Researcher: The target is a pyridoxamine 5'-phosphate oxidase N-terminal domain-containing protein from Actinomycetes.

Target sequence: MDSLLPLADSRFVSLTTFRRSGEPVSTPVWVGRAGAALVVLTPAGSGKVTRLRSDPRVQIRPCGRFGKVADGVEPVDGTAELREAPADVDGARTVIRRTYPLESRIVLGIERLVERLRRRPRTERLALLIT

Starting minibinder sequence: NINWEYLISVFFMLKKLIKMIKKGKKLKEATKLFDKVDKHFYAVYPGEPFDPDEKNKEWKDLKKEFKKLI

Here is the predicted structure of the unmutated complex.
Amino acid sequence: MDSLLPLADSRFVSLTTFRRSGEPVSTPVWVGRAGAALVVLTPAGSGKVTRLRSDPRVQIRPCGRFGKVADGVEPVDGTAELREAPADVDGARTVIRRTYPLESRIVLGIERLVERLRRRPRTERLALLIT
Amino acid sequence: NINWEYLISVFFMLKKLIKMIKKGKKLKEATKLFDKVDKHFYAVYPGEPFDPDEKNKEWKDLKKEFKKLI
Repeated sequence: MDSLLPLADSRFVSLTTFRRSGEPVSTPVWVGRAGAALVVLTPAGSGKVTRLRSDPRVQIRPCGRFGKVADGVEPVDGTAELREAPADVDGARTVIRRTYPLESRIVLGIERLVERLRRRPRTERLALLIT
Repeated sequence: NINWEYLISVFFMLKKLIKMIKKGKKLKEATKLFDKVDKHFYAVYPGEPFDPDEKNKEWKDLKKEFKKLI
């Protein structure tokens, strides 16, 4: 708990979730801080959401842009709560946009460019609150 | 920490490739590279699990392919 909140200073963290078998699965995510919790936005249909519905335990490490974790970095344990209500998702989106203002604008621009050519529908997201 | 240089590079490459596609310049090659960059970015950014070393190599290769095309 006490070592969890400083991870919000890392722009990317490696978020580990667990299969029913106990097998860990790690993905890089943007993290923001909302009070005493960390906040993550993730696609609603992602494997991490499926895993979190079964097992809410998480491990978190700071990481680089492609999720690489430096040798010897110990994980911080936490618990993720899924928030699907539109108000919770909008709140999390606001936190992430405030935390990463330039990056969020660039990502939005990339999505608009791809949508124009590919006609890709917008991905539905939900929020993770990690404590 | 995600490097804003990566995001800027992805945006620039996609924007340039769309411009080439609209002009019909090297249309087949530009369309293929656009699809590769889009697929790479989508796997990394809101993504499912991926191998960091593999995605780093893929990114370096995409940059090389882009430089050769333009």

Modeller: Every structure and outcome here is predicted, not measured.

Researcher: The first step is I2E+E48D. Binder I2, in helix 1, rests against target R65, while loop residue E48 touches target S46 and hydrogen-bonds to the backbone of target G47. Does the pair improve predicted affinity?

Modeller: No, predicted affinity drops, and the binder has no reliable placement on the target. Neither substitution can be blamed separately. The starting design remains the parent, the best design so far, on which each step builds.

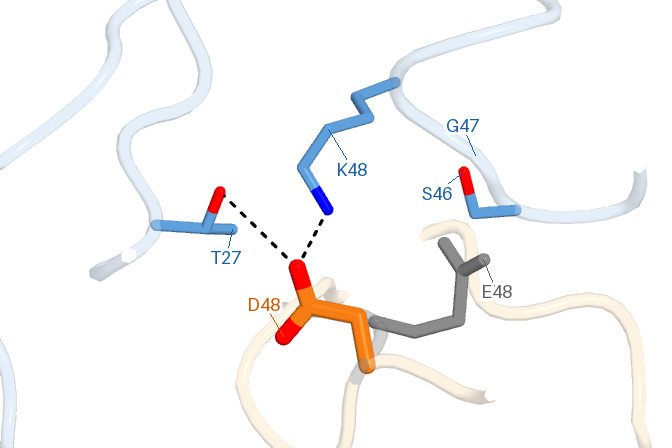
E48D near target T27, S46, G47 and K48, with the old side chain gray, the new one orange and target residues blue. In every panel, a dashed line is a polar contact in that particular model; the text follows the consensus of the predictions, so the two can differ.

Researcher: Binder L7, in helix 1, lies against target E103, I106 and V107. Is predicted binding diminished in the L7I variant?

Modeller: Yes, diminished, so L7 stays. The bound arrangement becomes uncertain. Isoleucine is also hydrophobic, but it branches next to the backbone, which may fit this stretch of target helix poorly.

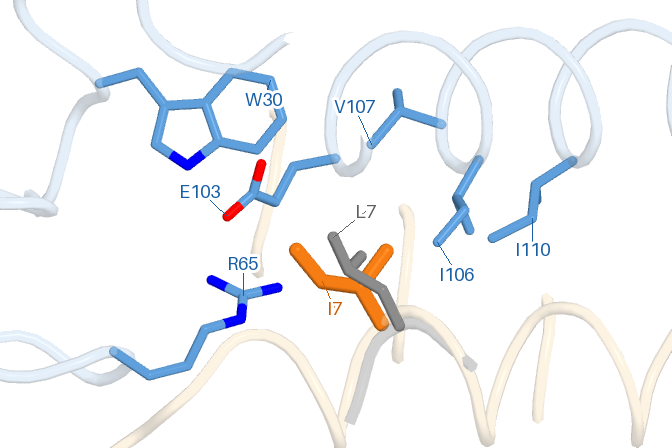
L7I among target W30, R65, E103, I106, V107 and I110.

Researcher: Binder W4, in helix 1, makes no consistent target contact. Would I regret ordering W4L?

Modeller: No, predicted binding improves greatly, and this becomes the parent. L4 settles against target L102, E103 and I106, suggesting that leucine fits where the bulky indole cannot. Binder N1 gains a hydrogen bond to target E103 and binder H40 meets target F66, while binder P46 eases away from target P43.

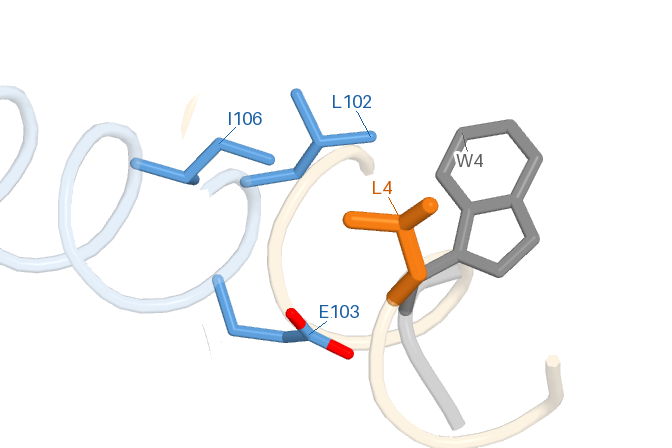
W4L beside target L102, E103 and I106.

Researcher: Binder E48 still touches target S46 and bonds to the backbone of target G47. Does E48N make a better or a worse binder?

Modeller: A worse one, by prediction, so E48 stays. N48 loses both contacts and only grazes target P28. The shorter, neutral amide may favor a different loop arrangement, though this does not show that glutamate is required.

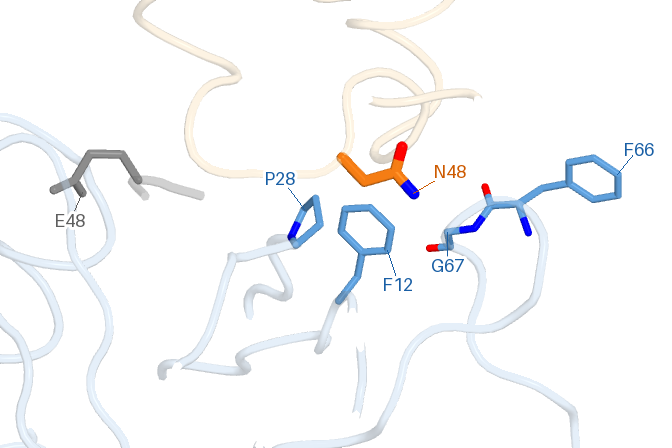
E48N near target F12, P28, F66 and G67, with the old binder laid onto the new pose.

Researcher: Binder T31, in helix 2, only brushes target R118. Would T31E compromise the binder's hold?

Modeller: Unlikely; the predicted hold stays about the same, and the parent is unchanged. Glutamate could pair with arginine in principle, but E31 remains at the fringe of target R118 and forms no salt bridge.

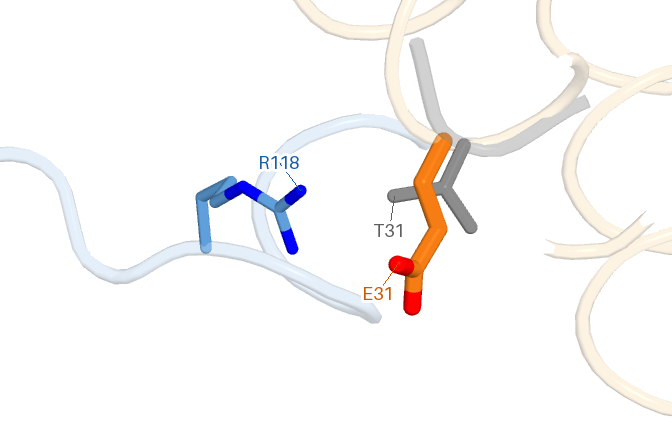
T31E beside target R118.

Researcher: Binder F11, in helix 1, covers target G109, I110 and L113. With F11I, should we expect improvement?

Modeller: No, expect a decline, so F11 stays. I11 keeps those partners and adds target I106, but binder L4 and I8 both lose I106. Its branching near the backbone may disturb how the neighboring side chains sit.

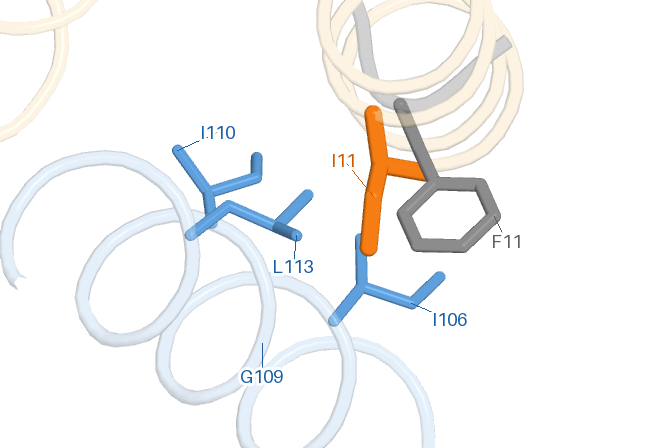
F11I against target I106, G109, I110 and L113.

Researcher: Binder K22, in helix 1, sits near another positive charge, target R116. Does K22Q improve predicted affinity?

Modeller: No, predicted affinity is steady, and the parent keeps K22. Neutral Q22 removes the like-charge pairing and scarcely reaches target R116. Any repulsion is probably mild, perhaps because water screens it.

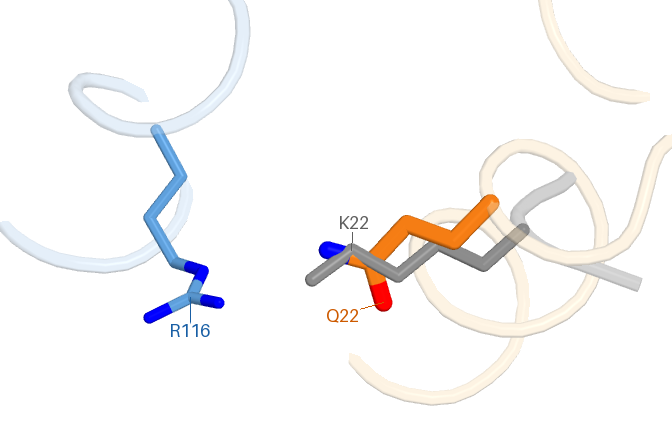
K22Q beside target R116.

Researcher: Back to binder F11, on target G109, I110 and L113. Is predicted binding diminished with F11L?

Modeller: No, it is essentially undiminished, though the parent keeps F11. L11 contacts target I106, I110 and L113. Binder L4 loses target I106, and the backbone of binder G47 gains a hydrogen bond to target T27. Since leucine is tolerated and isoleucine is not, shape seems to matter more here than aromaticity.

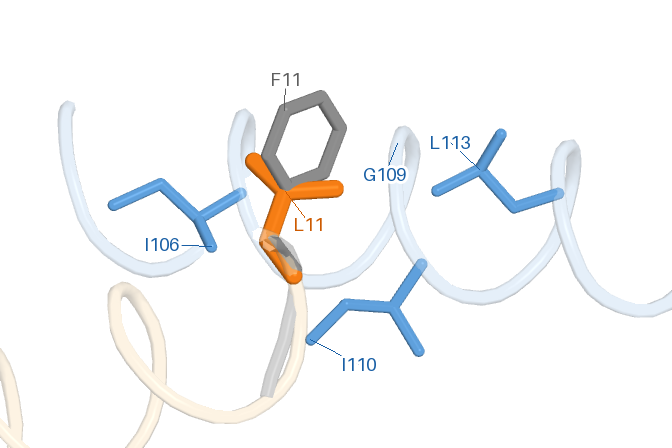
F11L against target I106, G109, I110 and L113.

Researcher: Binder G47, in the loop after helix 2, hydrogen-bonds through its backbone to target K48. Is G47L a substitution I'd regret ordering?

Modeller: Probably; predicted binding gets far worse, so G47 stays. No dependable bound arrangement emerges. The loop may need a backbone shape that glycine adopts easily, or there may be no room for leucine.

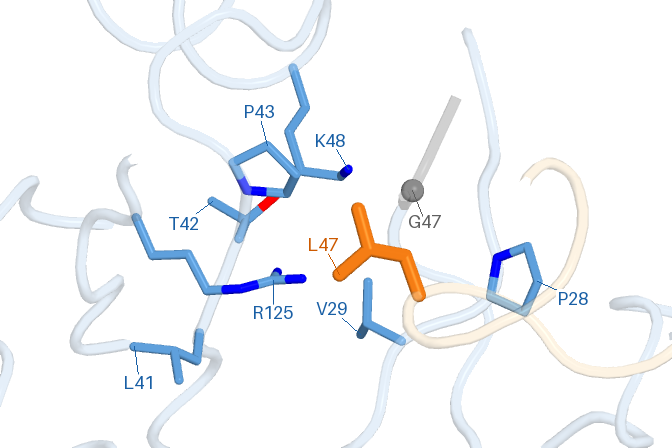
G47L laid onto the parent's pose, near target P28, V29, L41, T42, P43, K48 and R125.

Researcher: Binder V10, in helix 1, contacts target I110, and binder P52, in helix 3, lies on target F66, G67 and K68. Does V10S+P52I make the binder better or worse?

Modeller: Far worse in the prediction, and neither is kept. S10 hardly reaches target I110, and I52 retains only target F66. Binder N1, L4 and I18 also lose contacts, although binder D38 gains a salt bridge to target R118. Reduced nonpolar packing is a plausible cause, but the two effects cannot be separated.

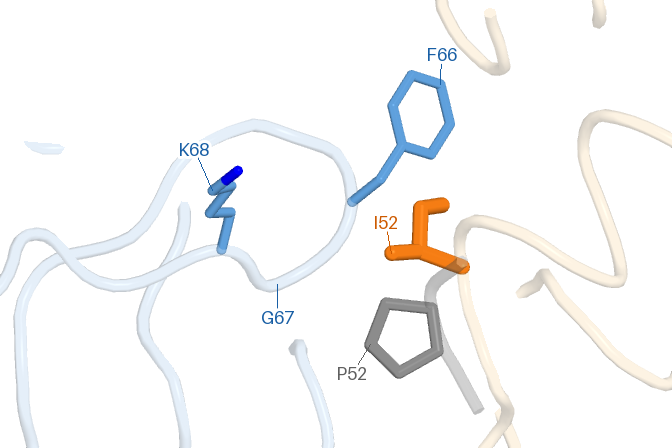
P52I beside target F66, G67 and K68.

Researcher: Binder T31 brushes target R118, and binder P46, at the end of helix 2, just reaches target P43. Would T31E+P46G compromise the hold?

Modeller: Unlikely; the predicted hold tightens greatly, and the pair joins W4L in the parent. Both contacts remain marginal, so they do not explain the gain. T31E alone is neutral, which points to P46G, by itself or together with E31. Replacing rigid proline with glycine may let the adjoining loop settle more comfortably.

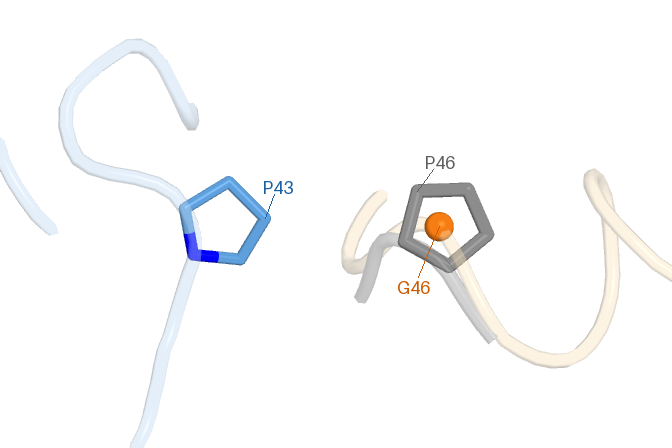
P46G beside target P43.

Researcher: Binder F11 covers target G109, I110 and L113, and the backbone of binder G47 bonds to target K48. Should we expect F11S+G47L to improve the binder?

Modeller: No, expect a steep decline; the parent stands. The binder cannot be placed with confidence. G47L is already very damaging alone in the previous parent, so this step cannot tell us what the small, polar serine costs.

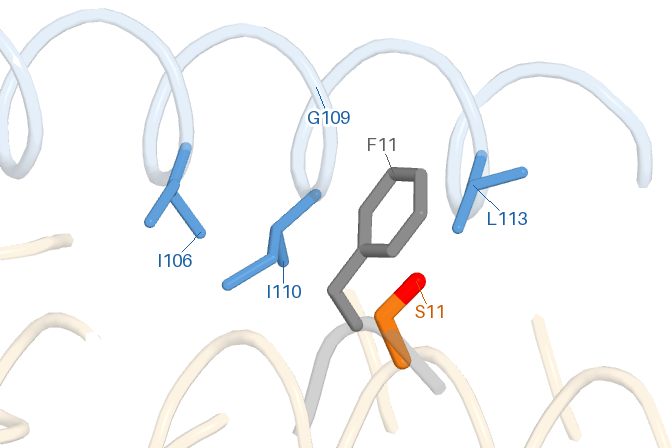
F11S laid onto the parent's pose, near target I106, G109, I110 and L113.

Researcher: Binder N56, in helix 3, leans on target F66. Does N56E improve predicted affinity?

Modeller: Yes, predicted affinity improves, and N56E enters the parent. E56 keeps target F66 and adds a salt bridge to target R65, while binder Y42 loses target R120. The longer, negative side chain probably helps by reaching the arginine without giving up the ring.

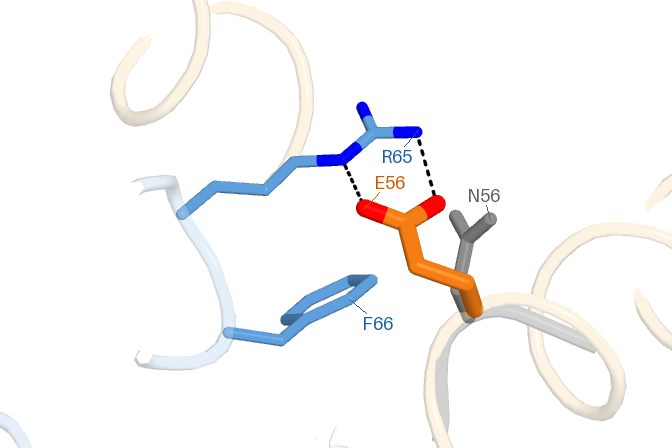
N56E beside target R65 and F66.

Researcher: Binder L4 now touches target L102 and E103, and binder D53, in helix 3, forms a salt bridge with target K68. Is predicted binding diminished in L4F+D53Y?

Modeller: Yes, greatly diminished, and neither is kept. F4 contacts target L102 and I106, and Y53 touches target K68 without the charge pairing. Binder N1 loses its hydrogen bond to target E103, and binder E56 its bridge to target R65. New contacts from binder N3, V44 and Y45 apparently fail to compensate, and either substitution could be responsible.

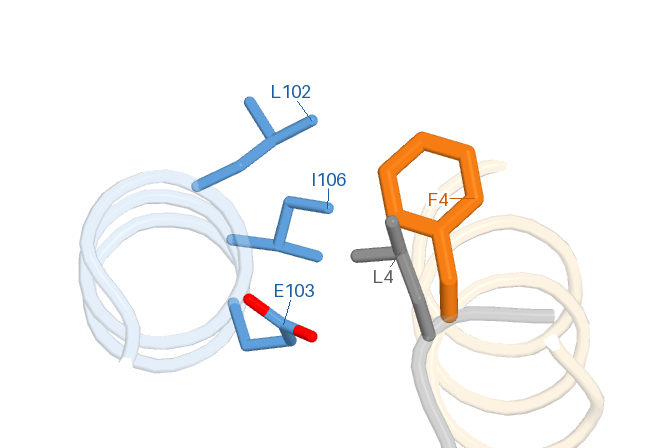
L4F beside target L102, E103 and I106.

Researcher: Binder F34, in helix 2, presses on target V114 and L117. Would I regret ordering F34V?

Modeller: Probably; predicted binding gets worse, so F34 stays. V34 only skims target L117, and is likely too short to span this hydrophobic patch. The decline comes despite a new salt bridge between binder D38 and target R118.

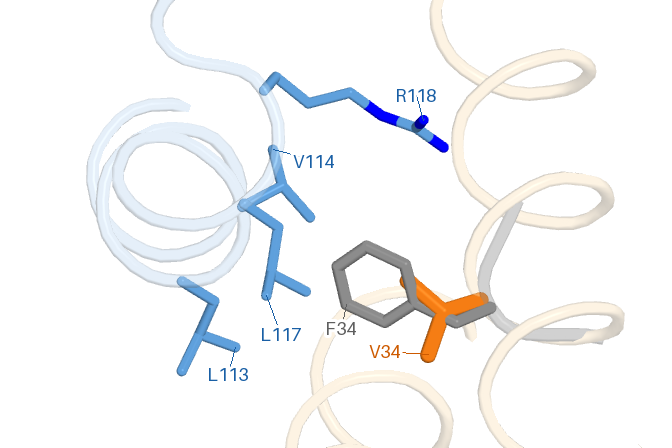
F34V near target L113, V114, L117 and R118.

Researcher: Binder E48 again touches target S46 and bonds to the backbone of target G47. Does E48A give a better or a worse binder?

Modeller: Neither; predicted binding stays comparable, and the parent keeps E48. A48 loses those contacts and merely brushes target T27, so the hydrogen bond looks dispensable here. The E48N penalty may therefore reflect asparagine itself, or the earlier parent, which still has P46.

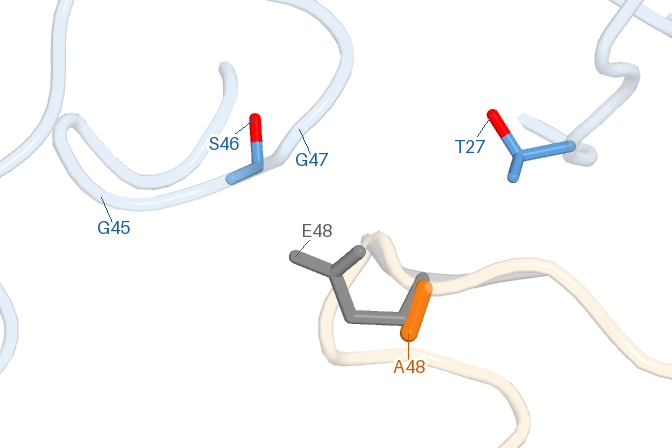
E48A near target T27, G45, S46 and G47.

Researcher: Binder I18, in helix 1, meets target L113 and L117. Would I18V compromise the hold?

Modeller: Unlikely; the modelled hold stays about the same, and the parent is unchanged. The smaller V18 keeps only target L117, but binder K15 now contacts target L113, which may make up the difference.

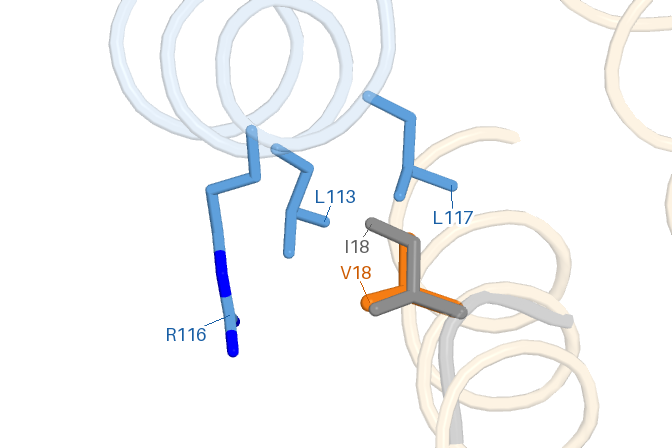
I18V beside target L113, R116 and L117.

Researcher: Binder N1, at the chain's start, hydrogen-bonds to target E103, and binder F34 covers target V114 and L117. Should we expect improvement from N1I+F34Q?

Modeller: No, expect a large decline; neither is kept. I1 touches target R11 instead. Q34 keeps target L117 and hydrogen-bonds to target R118, but leaves target V114, which binder Y42 now contacts. Losing the phenyl ring probably hurts, as F34V suggests, though N1I may contribute too.

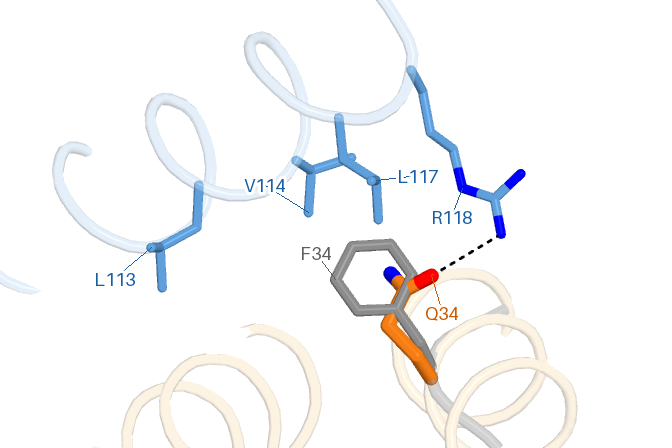
F34Q near target L113, V114, L117 and R118.

Researcher: In helix 2, binder D38 touches target V114, and binder Y45 sits against target F12 and W30. Does D38V+Y45R improve predicted affinity?

Modeller: No, predicted affinity is steady, so the parent stands. V38 stays on target V114, while R45 trades the aromatic partners for target V107 and approaches the like charge of target R125. Binder Y42 gains contacts as binder F34, F41 and E48 lose some. Gains and losses may cancel, so neither substitution is necessarily neutral alone.

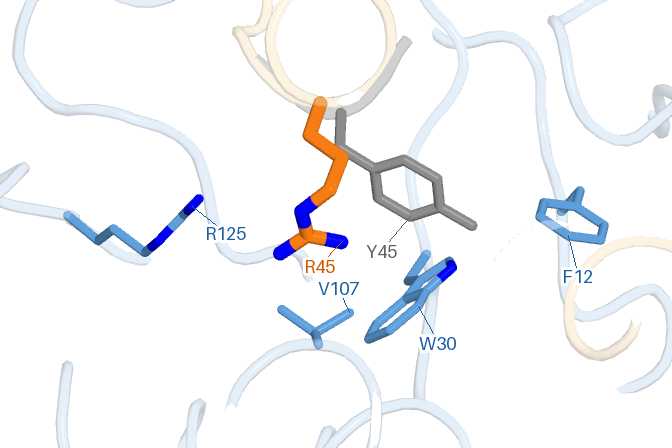
Y45R among target F12, W30, V107 and R125.

Researcher: Which design ranks best overall?

Modeller: The one carrying W4L+T31E+P46G+N56E. It is predicted to bind far better than the starting design, and its interface is modelled with confidence.

Final sequence: NINLEYLISVFFMLKKLIKMIKKGKKLKEAEKLFDKVDKHFYAVYGGEPFDPDEKEKEWKDLKKEFKKLI

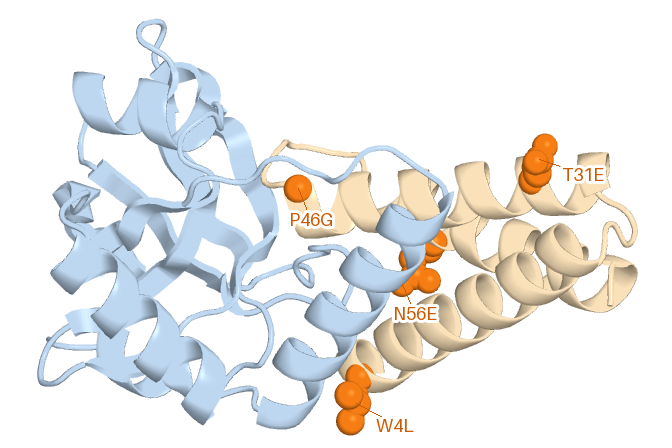
The whole final complex, with the target pale blue, the binder pale orange and side chains that differ from the start as orange spheres.

Researcher: What does this target want from a binder?

Modeller: The predictions favor well-fitted hydrophobic side chains along the target's helical surface from L102 to L117. On the binder, that means leucine at 4 and 7, phenylalanine or leucine at 11, and phenylalanine at 34, supported by V10, F41 and isoleucine or valine at 18.

At the target's R65 to K68 loop, they favor nonpolar packing flanked by negative charge. Binder Y6, F50, P52 and W59 gather around target F66, while binder E56 pairs with target R65 and binder D53 with target K68. Of these, only position 56 is varied alone. Where binder helix 2 runs into its loop, glycine is favored at both 46 and 47.

They give little reward for changing the charge at binder 22 or 31 alone. They argue against tryptophan at binder 4, isoleucine at 7 or 11, valine at 34, leucine at 47 and, at least alongside P46, asparagine at 48.